# Mutations at an antibody interface with an IS200-like transposase domain

One aspartate on a helix of the target was the meeting point of both antibody chains in the starting model: a heavy-chain arginine paired with its charge, while a light-chain tyrosine packed against it and hydrogen-bonded to it. The target is a transposase IS200-like domain-containing protein from Bacteroidota, and the sequence shown may be only one domain of it. The binder is an antibody Fv, a heavy-chain and a light-chain variable domain.

Target sequence: MFITCNSLQNGRNFTATIHQWKQCLTDNRCKDIIIECLQSMVHNKQLELNAFAIMNNHVHIIWQPLGVYPPAQIHSFFTNFTGKQIKNILALHQPTLLEELRFKNLNRVYQIWK

Starting design: VH: QVQLKESGPGLVAPSQSLSITCTVSGFSLSLISVNWVRQPPGKGLEWLGMIRRSGYTGYNSALKSRLSISKDNSKSQVFLKMNSLHTDDTARYYCARSRLFSLDYWGQGTTLTVSS VL: DIQMTQSPASLSASVGETVTITCRASGNINDNLAWYQQKQGKSPQLLVYYASYLADGVPSRFSGSGSGTQYSLKINSLQPEDFGSYYCQHGDYELGTFGGGTKLEIK

Residues are numbered sequentially along each chain shown, not by an antibody numbering scheme. The aspartate is D32, approached by heavy-chain R53 and light-chain Y93. Nearby, target E36 added a second negative charge, paired with heavy-chain R52, while target F77 and F81 offered a greasy patch to heavy-chain L100 and light-chain Y50. Target K84 and R29 supplied positive charge on the light-chain side.

Both the structures and the outcomes reported here were computed from predicted interfaces; nothing was measured. Each trial was compared with the baseline, the best design so far, and a variant replaced the baseline only if it was predicted to bind better.

## 1. Heavy-chain Y56D

The Y56D mutation in CDR-H2 left predicted binding about the same, so the baseline stayed. Y56 had packed on target R29; D56 made no steady contact with the target. Heavy-chain R52 also lost its salt bridge with E36, while the backbone of heavy-chain L100 gained a hydrogen bond to E36 and light-chain N30 gained one to N88. These gains may have offset the losses. An aspartate could in principle pair with R29, but no such pairing appeared.

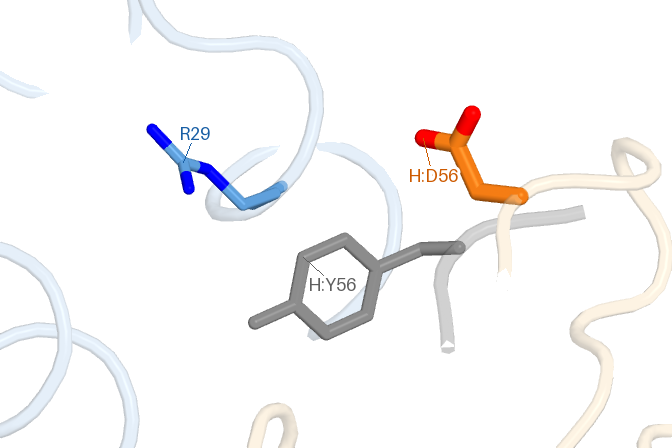
Close-up of heavy-chain Y56D near target R29, with the old side chain gray, the new one orange and the target residue blue. In every panel, a dashed line is a polar contact in that particular model; the text goes by what most predictions agree on, which may be fewer bonds.

## 2. Heavy-chain R52Y

The R52Y mutation, also in CDR-H2, was predicted to bind worse, and the baseline was kept. R52 had formed a salt bridge with target E36. The position of Y52 was too uncertain for its contacts to be read. The likely reason is charge: tyrosine is large and polar, but cannot offer the positive charge that suits a glutamate.

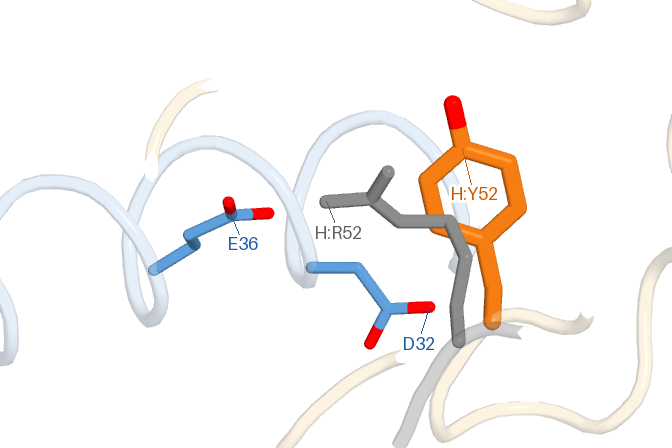
Close-up of heavy-chain R52Y with target D32 and E36.

## 3. Light-chain Y93T

With Y93T in CDR-L3, the modelled interface deteriorated greatly, and the mutation was dropped. Y93 had packed on target R29, D32, I33 and I89, hydrogen-bonded to D32, and made a backbone hydrogen bond to Q85. T93 had no reliably predicted placement. Threonine keeps a hydroxyl but lacks the large aromatic ring, which probably cost much of the packing across this mixed greasy and charged surface.

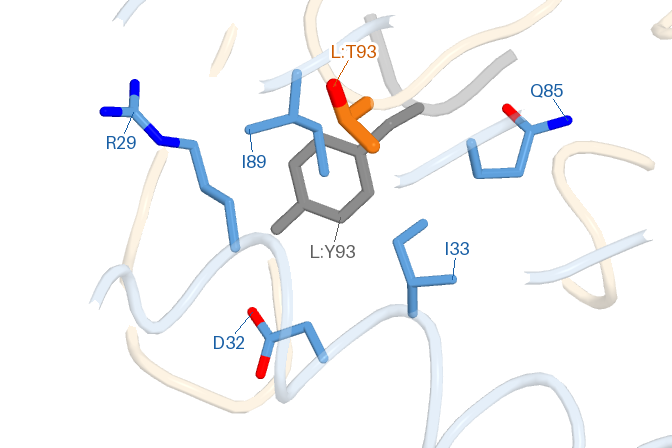
Close-up of light-chain Y93T with target R29, D32, I33, Q85 and I89.

## 4. Heavy-chain R52L

The R52L mutation was expected to make a far weaker binder, so the baseline did not change. The starting arginine's salt bridge with target E36 was again at stake, and the model could not place L52 with confidence. Leucine is uncharged and greasy, a poor match for a glutamate, which fits the loss inferred for tyrosine at the same position.

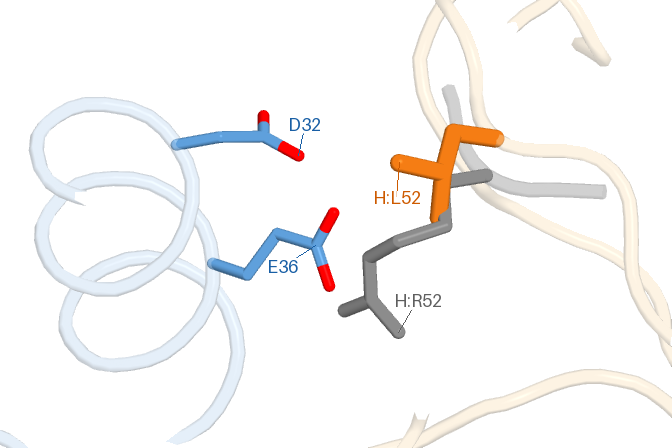
Close-up of heavy-chain R52L, laid onto the earlier design's pose, with target D32 and E36.

## 5. Heavy-chain R53P with light-chain D31P and Y93R

Together, R53P in CDR-H2, D31P in CDR-L1 and Y93R in CDR-L3 were predicted to bind far worse, and none was carried forward. R53 had paired with target D32 and packed on E36, D31 had paired with K84, and Y93 had made the broad contacts described above. None of the three replacements was placed confidently. Both prolines removed a charge that had faced an opposite one, and R93 lacked tyrosine's aromatic ring. The trial cannot divide the damage among them.

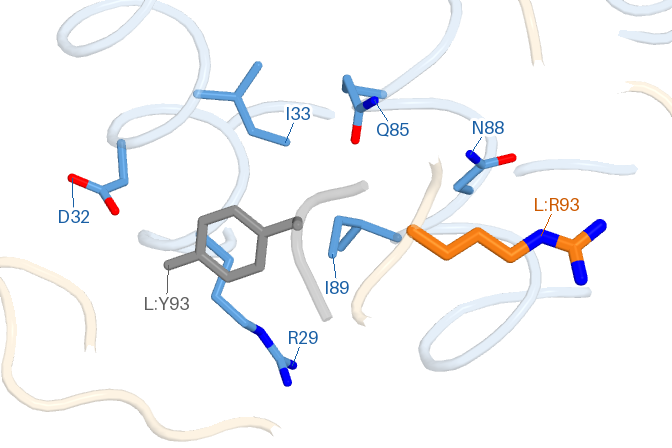
Close-up of light-chain Y93R, laid onto the earlier design's pose, with target R29, D32, I33, Q85, N88 and I89.

## 6. Heavy-chain R99A

The R99A mutation in CDR-H3 was predicted to bind better and became the baseline. R99 had packed on target S40 and H43 and hydrogen-bonded to H43, whereas A99 made only slight contact with S40. Elsewhere, heavy-chain L31 and I32 now packed on Q39, and heavy-chain R97 packed on H43. Some contacts disappeared: heavy-chain Y56 with R29, light-chain N30 with K84, and light-chain E94 with I89. The smaller side chain may have made room for neighboring residues to settle closer.

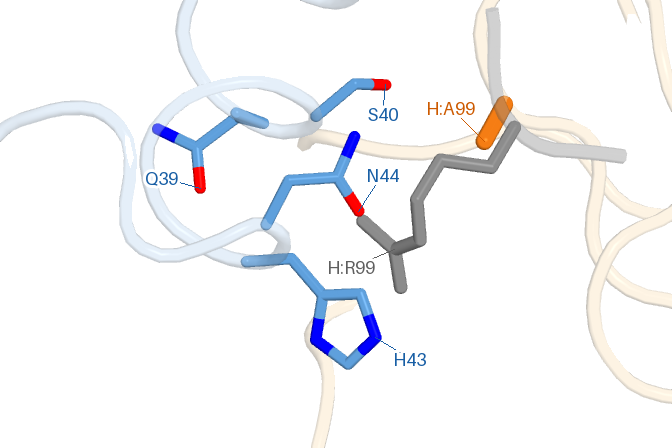
Close-up of heavy-chain R99A with target Q39, S40, H43 and N44.

## 7. Heavy-chain I32L and L100I with light-chain N32D

Combining I32L in CDR-H1, L100I in CDR-H3 and N32D in CDR-L1 produced no clear predicted change, so the baseline stayed. L32 kept the packing on target Q39 and added E36. I100 kept L100's contacts with C37, S40, F77 and F81, and D32 of the light chain preserved the hydrogen bond to Q85. Light-chain Y49 gained a hydrogen bond to Q46, and light-chain D56 packed on K45. The two heavy-chain swaps exchanged greasy residues of similar size, consistent with the small overall effect.

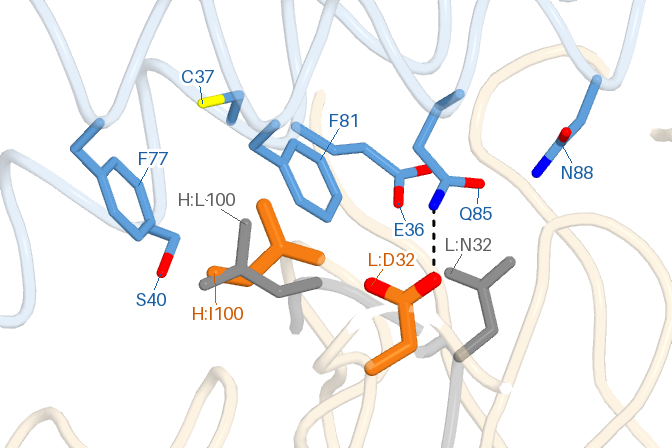
Close-up of heavy-chain L100I and light-chain N32D with target E36, C37, S40, F77, F81, Q85 and N88.

## 8. Heavy-chain R53M

The R53M mutation was predicted to bind worse, and the baseline held. R53 had packed on target D32 and I35 and formed a salt bridge with D32. M53 still packed on both and added E36, but could not replace the salt bridge. Heavy-chain L31 also lost its packing on Q39, and heavy-chain S33 its hydrogen bond to E36. Lost positive charge is a plausible reason, since packing by the new side chain was not lacking.

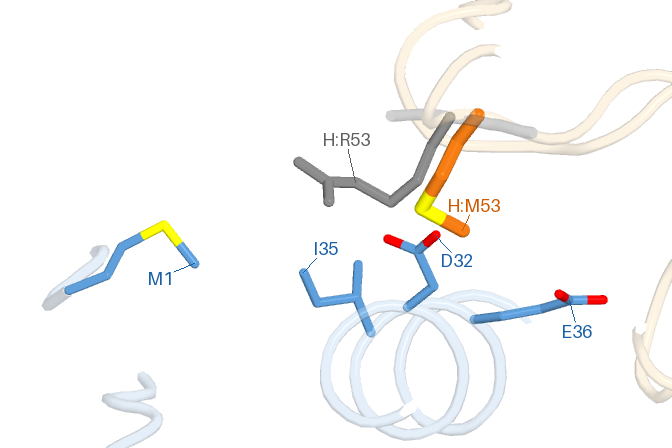
Close-up of heavy-chain R53M with target M1, D32, I35 and E36.

## 9. Heavy-chain F101L with light-chain N30D

With F101L in CDR-H3 and N30D in CDR-L1, the modelled interface improved, and both mutations entered the baseline. F101 had packed on target I33 and Q85; L101 packed on F81 and Q85, and its backbone hydrogen-bonded to E36. N30 had hydrogen-bonded to N88, while D30 packed on K84, where its negative charge is a sensible match. Heavy-chain S98 and the backbone of L100 gained hydrogen bonds to E36, as S33 lost its own. The trial does not separate the two contributions.

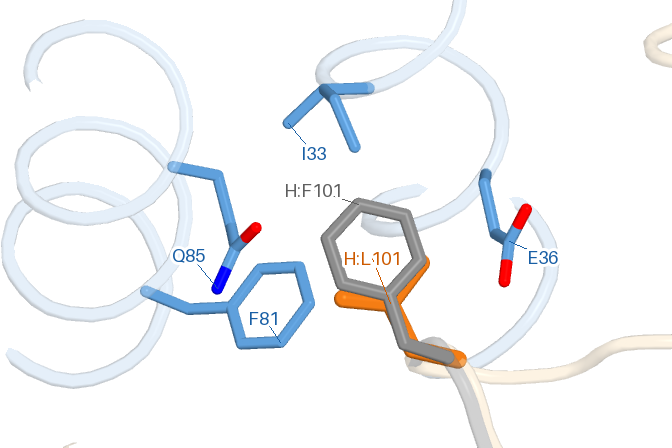
Close-up of heavy-chain F101L with target I33, E36, F81 and Q85.

## 10. Heavy-chain R53L and S54T

The neighboring CDR-H2 mutations R53L and S54T together were expected to give a far weaker binder, and the baseline was retained. R53 had paired with target D32 and packed on D32 and I35; L53 packed on D32 and E36 without the charge. T54 kept S54's hydrogen bond to D32 and added packing on it. Three CDR-H3 hydrogen bonds to E36 vanished, from S98 and the backbones of L100 and L101, despite new light-chain salt bridges from D56 to K45 and E94 to R29. Loss of the arginine's charge is the likelier problem, though the pair was not separated.

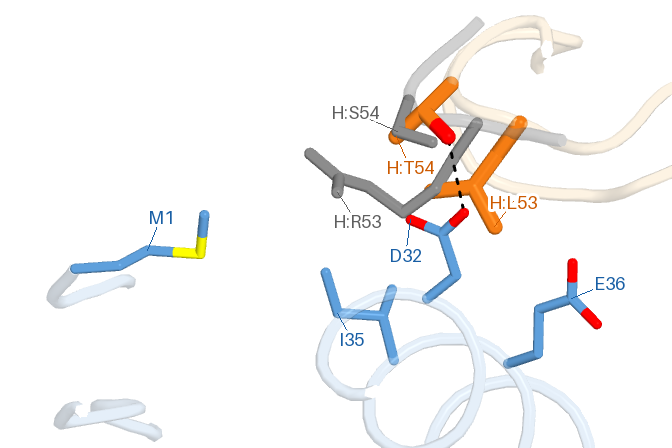
Close-up of heavy-chain R53L and S54T with target M1, D32, I35 and E36.

## 11. Heavy-chain Y56D and A99R with light-chain S52D

The combination of Y56D in CDR-H2, A99R in CDR-H3 and S52D in CDR-L2 was predicted to bind far worse, leaving the baseline in place. R99 packed on target S40 and H43 and hydrogen-bonded to the backbone of Q39, more contact than A99 had made with E36 and S40. Position 56 touched R29 only lightly before and after, and position 52 of the light chain made no steady contact either way. Meanwhile R53 lost its packing on I35, and S54 and S98 lost hydrogen bonds to D32 and E36. The bulky arginine may have disturbed its surroundings, but the blame cannot be assigned.

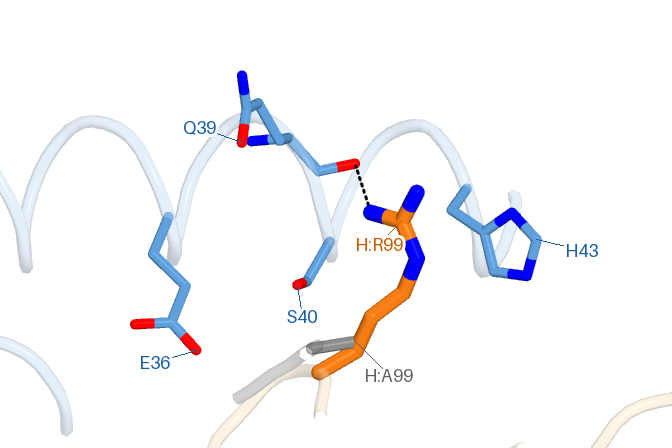
Close-up of heavy-chain A99R with target E36, Q39, S40 and H43.

## 12. Heavy-chain S98G and Y105L with light-chain E94D

Together, S98G and Y105L in CDR-H3 and E94D in CDR-L3 were predicted to bind better, and all three joined the baseline. Yet each position lost its direct contact: S98 its hydrogen bond to target E36, Y105 its packing on H43, and E94 its hydrogen bond to H93. The backbone bonds from L100 and L101 to E36 went too. In return, heavy-chain I32 packed on E36 and H43, and the backbone of R53 hydrogen-bonded to E36. The contacts do not clearly explain the gain or show which mutation mattered.

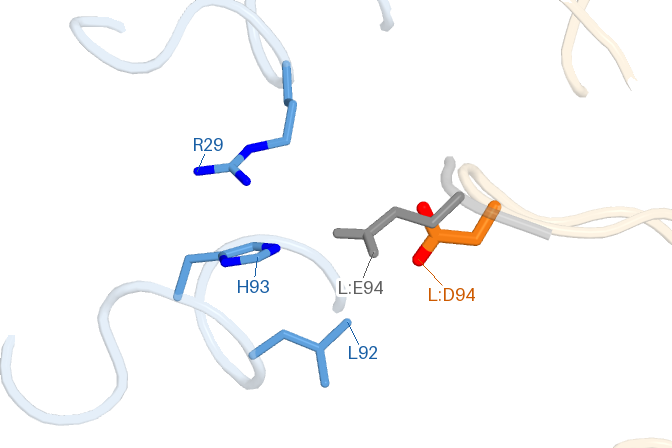
Close-up of light-chain E94D with target R29, L92 and H93.

## 13. Heavy-chain L31W and R52N

Pairing L31W in CDR-H1 with R52N in CDR-H2 was predicted to bind worse, so neither was kept. W31 extended the packing on target Q39 to I3 and I35. N52, however, hydrogen-bonded to D32 in place of R52's salt bridge and packing with E36. Light-chain Y93 lost its contacts with D32, while heavy-chain Y56 regained packing on R29. The missing charge opposite E36 probably contributed, although tryptophan's share is unknown.

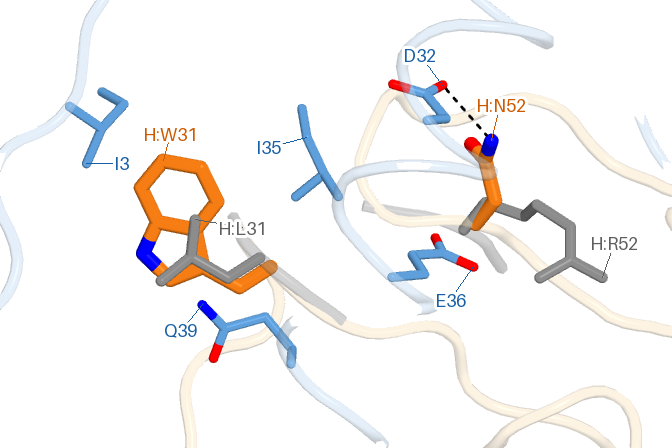
Close-up of heavy-chain L31W and R52N with target I3, D32, I35, E36 and Q39.

## 14. Heavy-chain S54F and S102F

With S54F in CDR-H2 and S102F in CDR-H3, the modelled interface became far worse, and the baseline stood. S54 had hydrogen-bonded to target D32; F54 packed on N28 and D32 instead. S102 had only grazed N44, and F102 made no steady contact. New polar contacts from R52 and R53 to D32, and from the L31 backbone to Q39, accompanied the loss of packing by L31 on Q39 and by I32 on E36 and H43. A large, greasy ring is a doubtful replacement for a small polar group beside an aspartate, but the two mutations were not tested apart.

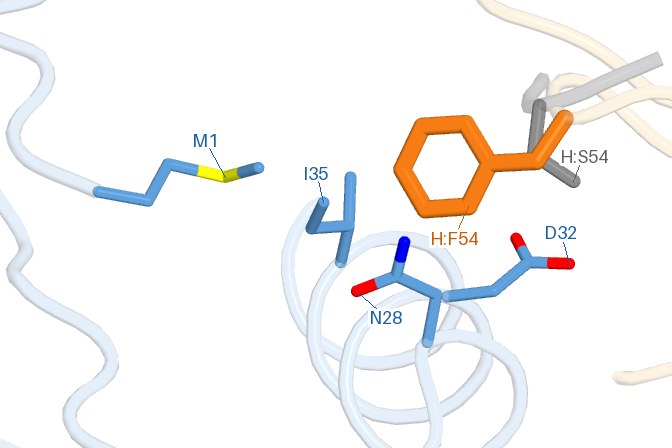
Close-up of heavy-chain S54F with target M1, N28, D32 and I35.

## 15. Light-chain Y49R

The framework mutation Y49R was predicted to bind about as well as the baseline, which was therefore left unchanged. R49 reproduced Y49's packing on target N44 and F77 and its hydrogen bond to Q46. Salt bridges also appeared from light-chain D30 to K87 and D31 to K84, and light-chain Y50 packed on N80. Preserved contacts at position 49 fit the neutral result, though the added salt bridges brought no predicted benefit.

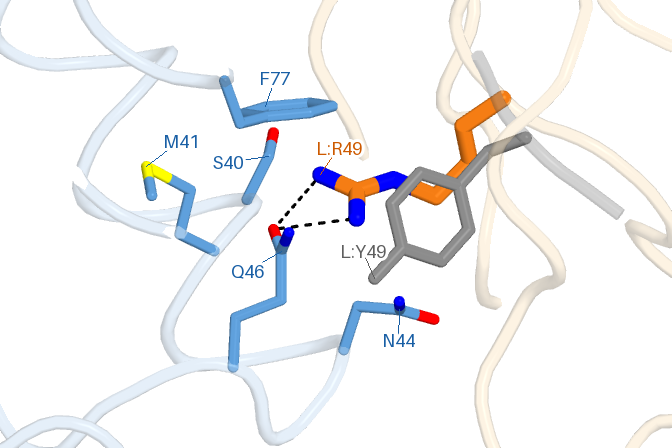
Close-up of light-chain Y49R with target S40, M41, N44, Q46 and F77.

## The best design and what the target favors

The best design was the baseline set in trial 12. It carries heavy-chain S98G, R99A, F101L and Y105L and light-chain N30D and E94D, and is predicted to bind far better than the starting design.

Best design: VH: QVQLKESGPGLVAPSQSLSITCTVSGFSLSLISVNWVRQPPGKGLEWLGMIRRSGYTGYNSALKSRLSISKDNSKSQVFLKMNSLHTDDTARYYCARGALLSLDLWGQGTTLTVSS VL: DIQMTQSPASLSASVGETVTITCRASGNIDDNLAWYQQKQGKSPQLLVYYASYLADGVPSRFSGSGSGTQYSLKINSLQPEDFGSYYCQHGDYDLGTFGGGTKLEIK

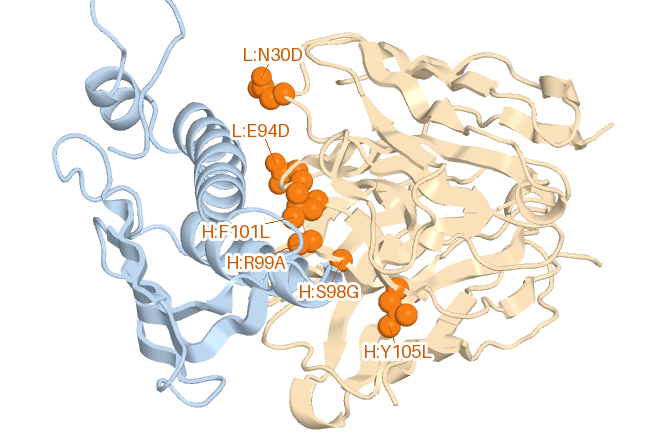
The whole final complex, with the target pale blue, the binder pale orange, and side chains that differ from the start shown as orange spheres.

The predictions favor positive charge on CDR-H2 facing the acidic helix. Heavy-chain R52 suits E36: tyrosine and leucine each weakened the prediction alone, and asparagine did so alongside L31W. Heavy-chain R53 suits D32: methionine was worse alone, and leucine and proline fared badly in combinations. Extra greasy packing did not make up for the missing charge. Beside them, a small polar residue at position 54 can hydrogen-bond to D32; phenylalanine there looks risky, though it was tried only with another mutation.

On the light chain, Y93 is best kept as a large aromatic that can also hydrogen-bond. Threonine alone was far worse, and arginine was part of a far worse combination. An acidic residue at position 30 is a reasonable match for K84, but its benefit was never isolated from F101L.

In CDR-H3, the predictions favor a small residue at position 99, where alanine beat arginine directly, and greasy residues at 100 and 101 against F77 and F81. Light-chain Y50 and Y53 pack on that same patch, but were never varied. Heavy-chain position 56 and light-chain position 49 appear more tolerant. The main things to avoid are uncharged replacements for R52 or R53, loss of the aromatic ring at Y93, and bulk at position 99 added merely to gain contacts.